# Replacements in an antibody Fv against a Kaistia PH domain-containing protein

The starting design was an antibody Fv modelled against a helical face of a PH domain-containing protein from Kaistia. Every structure here was computed, and every outcome reflects a prediction about the interface rather than a measured affinity.

Target sequence: MDVLELLGALHNALQAGASVDDTESWMQAFGAIRREIEADPKSDKYDIETLDVLAGKLATLIAELEAGRPEPDFKPARTWVAALGAAVHRRRS

Starting design: VH: EVQLAESGGGLVQPGGSLRLSCAASGFIYKSDAMHWVRQVTGNGLEWVSTIVLRVTEYYSDSVKGRFTVSRENAKNALFLQINGLRAGDTAVYYCARSSRVDRSPLDLWGRGTLVTVSS VL: DIQMTQSPSSLSASLGDRVTITCRASQTILNYLNWYQQKPGKAPKLLIYGASSLEIGVPSRFSGSGSGTDFTLTISSLQPEDFATYYCQQSDREFYLTFGQGTRLEIK

In silico complex, binder last:
């Protein structure tokens, strides 16, 4: 699956109503995205740094879900997925 | 109360391999990051590897390409496969946890396991 | 890469002394600086996180200060159990950890 398709799918999955049961698929998707970007010779330092920030935001969201927070904040993770997708798209165009 | 216990250390020849394990005696969250940190006798602490999001791996430059960190899905067991061993890899290897994921300290440590690379 | 430099590498002090250990980062790490204590044959133990926050169970004679690049660990009145090696560690870069080289504190 193309990295932009993986990013789009992950972005769509990170929405209110998701539960701790969904988190395994998010973690696997992020792992695949990171692997594709790190293997791509066109990737730059911004892409790598954005992956690291996204990993932190995703881990924080999962911690909120594990804690049973009534209104988990999906926005930071969604924002950084979108930022990474835009960066990848710009590099390819 | 969570406790970490490392195992799998031992004496190995240069170029050899070992698999280190870290077992948790209590619950470790999926969102927790797990780390390997080593210490050469009489020297300071050196970060080796981190795994977060169960499958997202980070390595120091000194071990990248030779070491592989992993977590078992069925249990919260942490592993470090250490290949291509050199004299400089002789150290006590600790596993550790970060329970405050975003920029978190290492708040839980194991007792360590000794790896000795003979000449 | 973020490098952490501790000063001094070692020091000798008497019971009751005020001891100061410094840590310098090669670039700003804001307040994402942690301090650990390690006694011979034991694993490190977290003392201070976020530059100045005391971990639960750590005596109040320990304190941390600083931000940006320069950080200080202070022991206000040295006790027998404080003779150990102390490490700073930056956590500003996500999941890439760096320790200072350590400061060994010995009884005089």
């Amino acid at each position: 699956m193309d990295v932009l398709e993986l990013l789009g799918a992950l972005h769509n999955a990170l929405q209110a109503g998701a539960s701790v049961d969904d988190t395994e698929s998010w973690m696997q998707a992020f792992g695949a995205i990171r692997r594709e970007i790190e293997a791509d010779p066109k990737s730059d330092k911004y892409d790598i740094e954005t992956l690291d920030v996204l990993a932190g935001k995703l881990a924080t969201l999962i911690a909120e879900l594990e804690a049973g927070r009534p209104e988990p904040d999906f926005k930071p993770a969604r924002t950084w997925v979108a930022a990474l997708g835009a960066a990848v798209h710009r590099r390819r165009s | 109360e969570v406790q970490l216990a490392e195992s799998g250390g031992g004496l190995v020849q240069p170029g050899g391999s070992l698999r280190l394990s870290c077992a948790a005696s209590g619950f470790i969250y999926k969102s927790d990051a797990m780390h390997w940190v080593r210490q050469v006798t009489g020297n300071g602490l050196e970060w080796v590897s981190t795994i977060v999001l169960r499958v997202t791996e980070y390595y120091s430059d000194s071990v990248k390409g030779r070491f592989t960190v992993s977590r078992e899905n069925a249990k919260n067991a942490l592993f470090l496969q250490i290949n291509g061993l050199r004299a400089g890899d002789t150290a006590v290897y600790y596993c550790a946890r970060s329970s405050r994921v975003d920029r978190s300290p290492l708040d839980l440590w194991g007792r360590g396991t000794l790896v000795t690379v003979s000449s | 890469d973020i490098q952490m430099t501790q000063s001094p590498s070692s020091l000798s002090a008497s019971l009751g002394d005020r001891v100061t250990i410094t840590c310098r980062a090669s670039q700003t790490i804001l307040n994402y600086l942690n301090w650990y204590q390690q006694k011979p044959g034991k694993a490190p133990k977290l003392l201070i996180y976020g530059a100045s926050s005391l971990e639960i169970g750590v005596p109040s004679r320990f304190s941390g200060s600083g931000s940006g690049t320069d950080f200080t660990l202070t022991i206000s009145s040295l006790q027998p159990e404080d003779f150990a090696t102390y490490y700073c560690q930056q956590s500003d870069r996500e999941f890439y950890l760096t320790f200072g080289q350590g400061t060994r504190l010995e009884i005089k």

Binder residues carry H: or L: for the heavy or light chain, and unprefixed residues belong to the target. Numbering is sequential along each chain, not an antibody scheme.

The heavy chain made most of the contacts. In CDR-H2, H:Leu53 sat among Met27, Phe30, Ala55, Leu58 and Ala59, while H:Arg54 lay against Met27 and formed a salt bridge with Glu24. H:Thr56, H:Glu57 and H:Tyr58 gathered around Arg34. In CDR-H1, H:Tyr29, H:Lys30 and H:Ser31 met Glu66. The light chain contributed L:Phe95, resting on Ala55 and Gly56.

## Round 1: H:Leu53 to Ser

Replacing H:Leu53 with Ser made predicted binding much weaker than for the starting design, the first reference. Leucine had filled the hydrophobic patch around Met27, Phe30 and Leu58, and the variant could not be placed reliably. Small, polar serine probably left that patch uncovered.

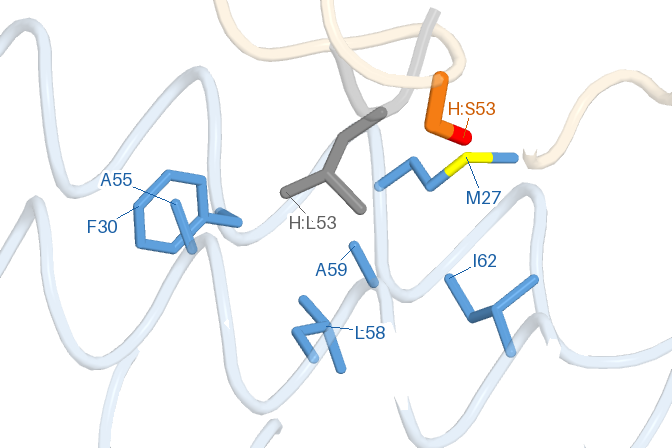
H:Leu53 to Ser on the earlier pose, with the old side chain gray, the new one orange, and target residues including Met27, Phe30 and Leu58 blue. In every panel, a dashed line is a polar contact in that particular model; the text goes by what most predictions agree on, which may be fewer bonds.

## Round 2: L:Phe95 to Tyr

With L:Phe95 changed to Tyr, the modelled interaction stayed about the same, and the reference kept Phe. The ring still lay on Ala55 but no longer on Gly56. This site apparently tolerated an added hydroxyl without gaining from it.

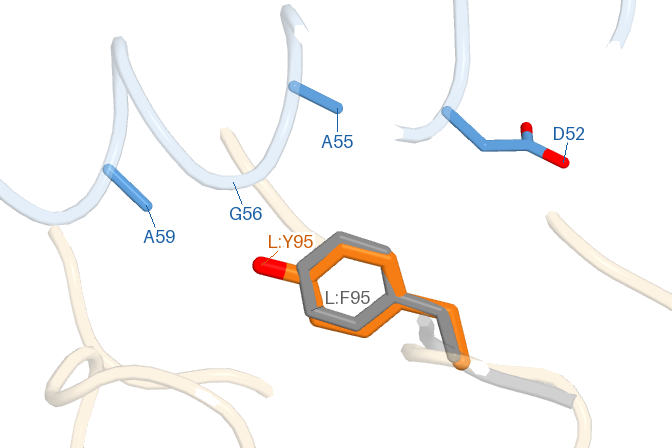
L:Phe95 to Tyr beside Asp52, Ala55, Gly56 and Ala59.

## Round 3: H:Tyr29 to Asp and H:Arg54 to Val

Changing H:Tyr29 to Asp and H:Arg54 to Val left the design far less likely to bind, by the model. No dependable pose emerged. Aspartate may have been repelled by Glu66, where tyrosine had rested, and valine could not reproduce the salt bridge to Glu24. Either or both could explain the loss.

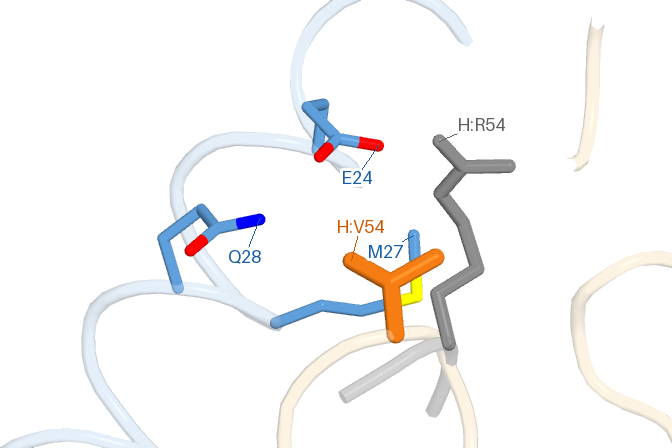
H:Arg54 to Val on the earlier pose, near Glu24, Met27 and Gln28.

## Round 4: H:Glu57 to Gly

The modelled interaction got much weaker when H:Glu57 became Gly. Glutamate had hydrogen-bonded to Arg34 through its backbone, which glycine could also do in principle, yet the variant had no trustworthy placement. The contacts alone did not explain this, though glycine may have loosened the backbone presenting CDR-H2.

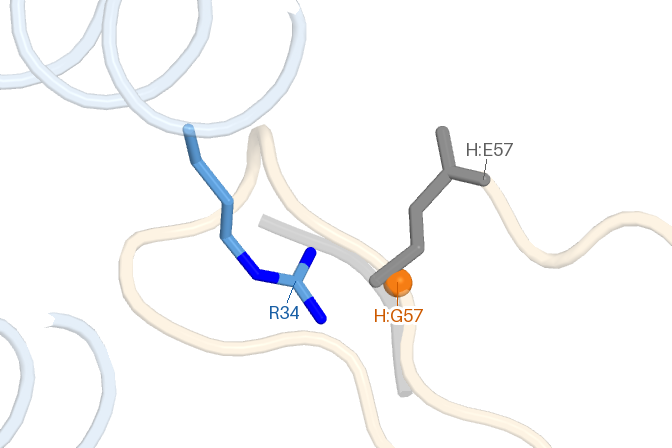
H:Glu57 to Gly on the earlier pose, beside Arg34.

## Round 5: H:Thr56 to Ser and H:Tyr58 to Glu

Together, H:Thr56 to Ser and H:Tyr58 to Glu weakened predicted binding. Threonine had touched Phe30 and Arg34, and tyrosine had lain against Arg34. The variant adopted a different pose, with serine on Thr79 and glutamate in a salt bridge with Lys75. Removing a methyl group and an aromatic ring plausibly cost more at the original site than the new charge pair returned.

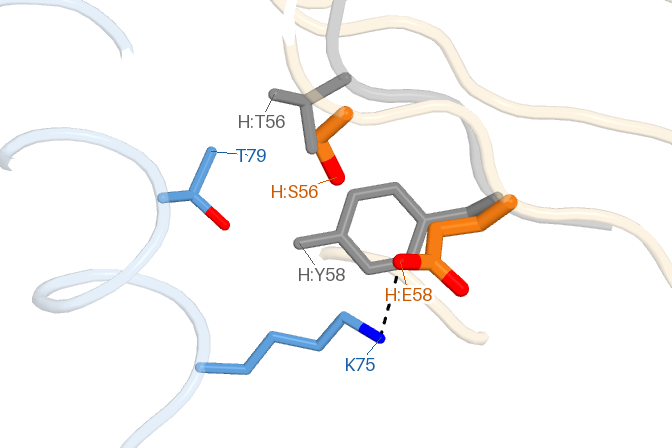
H:Thr56 to Ser and H:Tyr58 to Glu near Lys75 and Thr79, with the old binder laid onto the new pose.

## Round 6: H:Thr56 to Leu and H:Glu57 to Tyr

Predicted binding was far weaker after H:Thr56 to Leu and H:Glu57 to Tyr. The original contacts with Phe30 and Arg34 gave way to an uncertain pose. Bulkier side chains may have crowded this stretch, although their effects could not be separated. The starting design remained the reference.

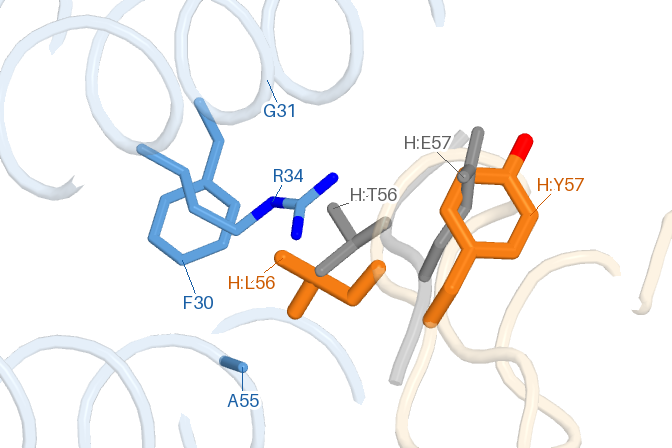
H:Thr56 to Leu and H:Glu57 to Tyr near Phe30, Gly31, Arg34 and Ala55.

## Round 7: H:Asp102 to Glu

Replacing H:Asp102 with Glu in CDR-H3 strengthened the modelled interaction, and this variant became the reference. Aspartate had only grazed Lys57 and Thr60, whereas glutamate formed a salt bridge with Lys57. Since the charge was unchanged, the likely benefit was reach: an extra methylene let the carboxylate meet the lysine.

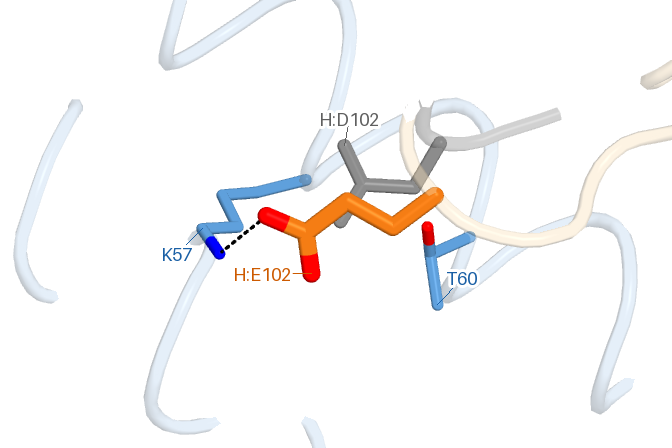
H:Asp102 to Glu beside Lys57 and Thr60.

## Round 8: H:Glu57 to Thr

H:Glu57 to Thr made the design less likely to bind, by the model, and was not kept. The backbone hydrogen bond to Arg34 dwindled to a marginal contact. Threonine branches close to the backbone and may have disturbed its alignment in this design.

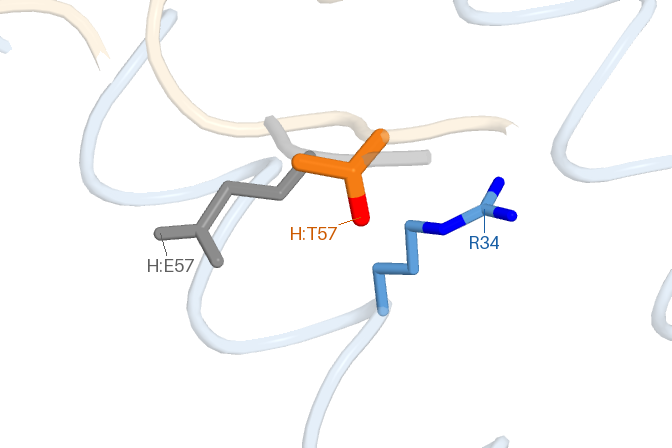
H:Glu57 to Thr beside Arg34.

## Round 9: H:Tyr29 to Arg and L:Leu30 to Arg

With H:Tyr29 to Arg and L:Leu30 to Arg, predicted binding became much stronger, and both entered the reference. H:Arg29 lay against Glu66 as tyrosine had, while the light-chain position made no lasting target contact before or after. A positive charge near Glu66 could have helped, but no salt bridge appeared. The contacts did not explain so large a gain, and neither replacement could be credited alone.

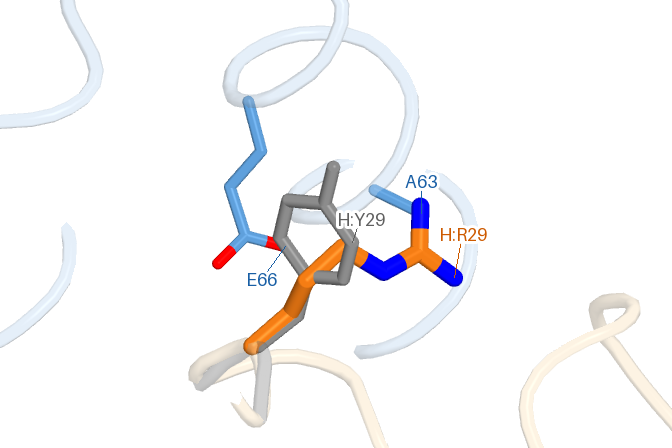
H:Tyr29 to Arg beside Ala63 and Glu66.

## Round 10: H:Pro105 to Asp and L:Glu94 to Gln

The pair H:Pro105 to Asp and L:Glu94 to Gln gave a stronger modelled interaction and was carried forward. Neither residue at H:105 engaged the target steadily. L:Glu94 had only brushed Asp52 and Gly56, but glutamine settled against Asp52, perhaps because a neutral amide avoided repulsion between acids.

Elsewhere, H:Tyr58 gained contact with Asp52, H:Val101 met Ala59, and H:Glu102 hydrogen-bonded to Thr60. In exchange, H:Arg54 lost its contact with Glu24, and H:Glu102 lost a hydrogen bond to the Lys57 backbone. The benefit may have come from this wider adjustment.

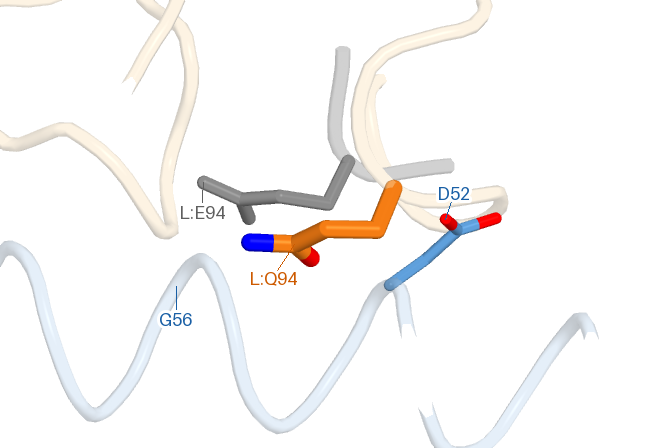
L:Glu94 to Gln beside Asp52 and Gly56.

## Round 11: H:Glu57 to Thr

Tried on the updated reference, H:Glu57 to Thr left predicted binding essentially unchanged, so Glu stayed. This time the backbone hydrogen bond to Arg34 survived. Compared with round 8, that suggested threonine's cost depended on whether its surroundings preserved the bond.

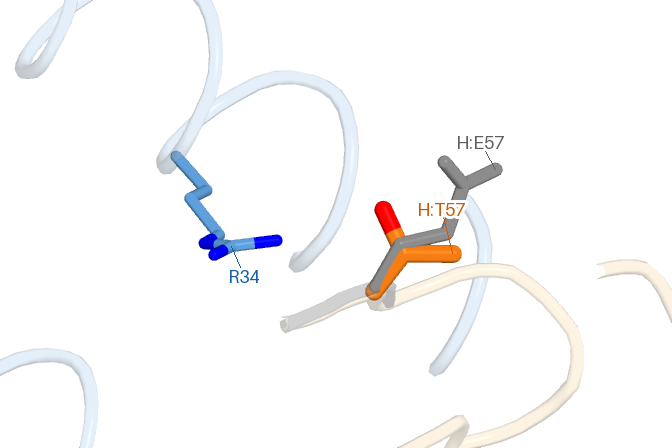
H:Glu57 to Thr next to Arg34.

## Round 12: H:Arg29 to Asn and L:Phe95 to Met

By the model, combining H:Arg29 to Asn with L:Phe95 to Met made binding much less likely. Asparagine still touched Glu66 but carried no charge. Methionine only skimmed Asp52 and Gly56, whereas the ring had covered Ala55 and Gly56. The pose shifted, and L:Gln94 lost its contact with Asp52. The missing charge and the missing flat surface may both have contributed.

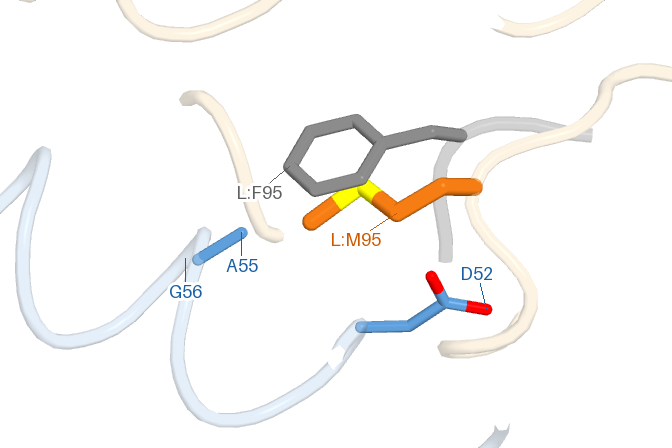
L:Phe95 to Met near Asp52, Ala55 and Gly56.

## Round 13: H:Arg29 to Tyr and H:Ser31 to Gln

Changing H:Arg29 to Tyr and H:Ser31 to Gln sharply weakened the modelled interaction. No reliable pose was found. Serine had fitted against Ile62 and Ala63 while hydrogen-bonding to Glu66, and glutamine may have been too long for that space. Restoring tyrosine also removed a positive charge near Glu66, so the cause remained unresolved.

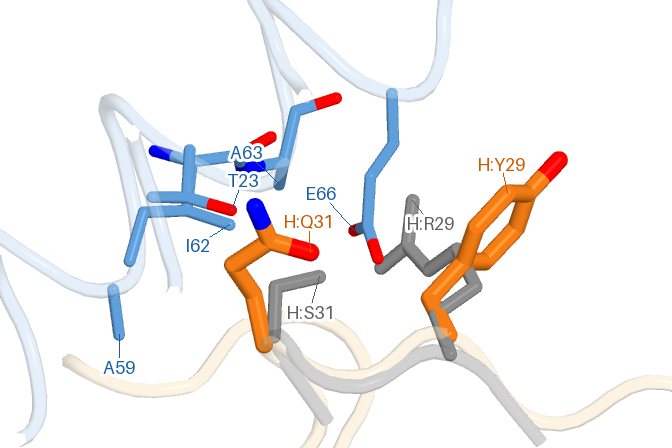
H:Ser31 to Gln and H:Arg29 to Tyr on the earlier pose, near Ile62, Ala63 and Glu66.

## Round 14: H:Leu53 to Lys and H:Thr56 to Arg

H:Leu53 to Lys with H:Thr56 to Arg produced far weaker predicted binding. The variant's placement was uncertain, but the old pose suggested why. Lysine would have put a charge into leucine's hydrophobic patch, and arginine would have brought bulk and a like charge to threonine's spot beside Arg34.

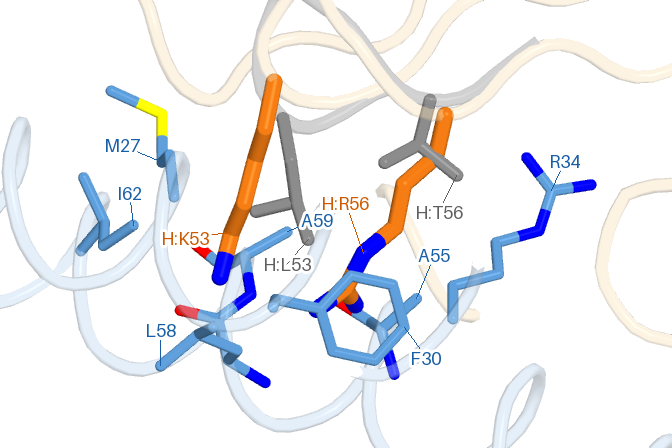
H:Leu53 to Lys and H:Thr56 to Arg on the earlier pose, near Met27, Phe30, Arg34 and Leu58.

## Round 15: H:Arg29 to Ile

On its own, H:Arg29 to Ile made the modelled interaction much weaker. Arginine had rested on Glu66, and the isoleucine variant yielded no convincing pose. This single replacement showed that the position mattered to the prediction. A branched hydrocarbon probably suited the acidic neighbour less than arginine did, or even tyrosine and asparagine, which had both kept the contact.

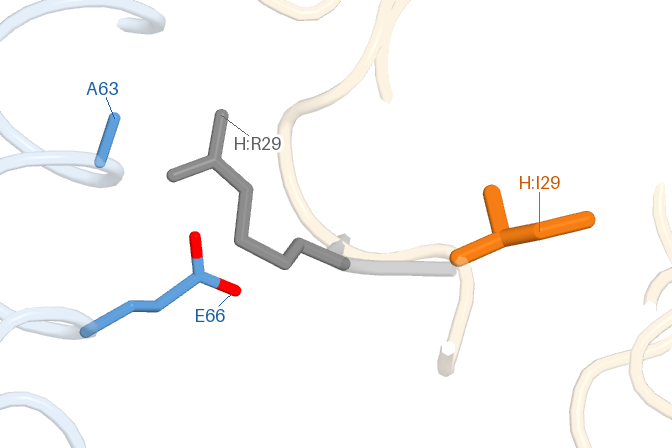
H:Arg29 to Ile on the earlier pose, beside Ala63 and Glu66.

## The final design and what the predictions favored

The best design was the reference from round 10, with a confidently modelled interface and much stronger predicted binding than the start. It carried H:Tyr29 to Arg, H:Asp102 to Glu, H:Pro105 to Asp, L:Leu30 to Arg and L:Glu94 to Gln.

Final design: VH: EVQLAESGGGLVQPGGSLRLSCAASGFIRKSDAMHWVRQVTGNGLEWVSTIVLRVTEYYSDSVKGRFTVSRENAKNALFLQINGLRAGDTAVYYCARSSRVERSDLDLWGRGTLVTVSS VL: DIQMTQSPSSLSASLGDRVTITCRASQTIRNYLNWYQQKPGKAPKLLIYGASSLEIGVPSRFSGSGSGTDFTLTISSLQPEDFATYYCQQSDRQFYLTFGQGTRLEIK

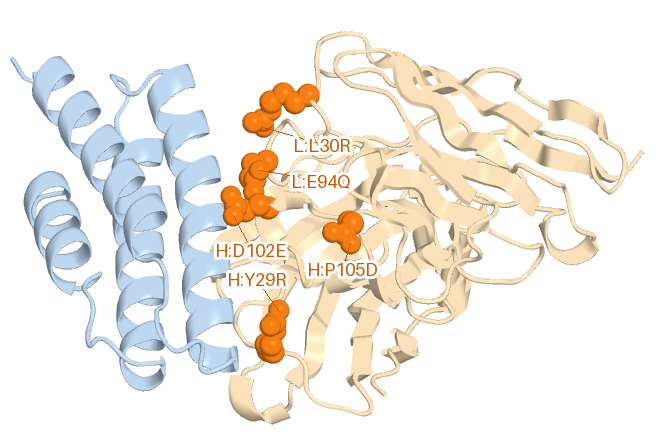
The final complex, with the target pale blue, the binder pale orange and side chains that differ from the start as orange spheres.

The predictions favored a hydrophobic centre, with leucine at H:53 on the Met27, Phe30 and Leu58 patch and an aromatic ring at L:95 over Ala55. Around Arg34, they favored compact H:Thr56, aromatic H:Tyr58 and a residue at H:57 that preserved the backbone hydrogen bond, most consistently glutamate.

At the polar edges, the preferred design had arginine at H:29 and a small hydrogen-bonding serine at H:31 near Glu66, an acid long enough to reach Lys57 at H:102, and a neutral amide at L:94 beside Asp52. Support for H:31, H:56, H:58 and L:94 came only from paired replacements, and the separate value of L:Arg30 and H:Asp105 remained unknown.

The predictions argued against polar or charged residues at H:53, glycine at H:57 and isoleucine at H:29. More tentatively, they also disfavored extra bulk at H:31 or H:56 and like charges facing Glu66 or Arg34.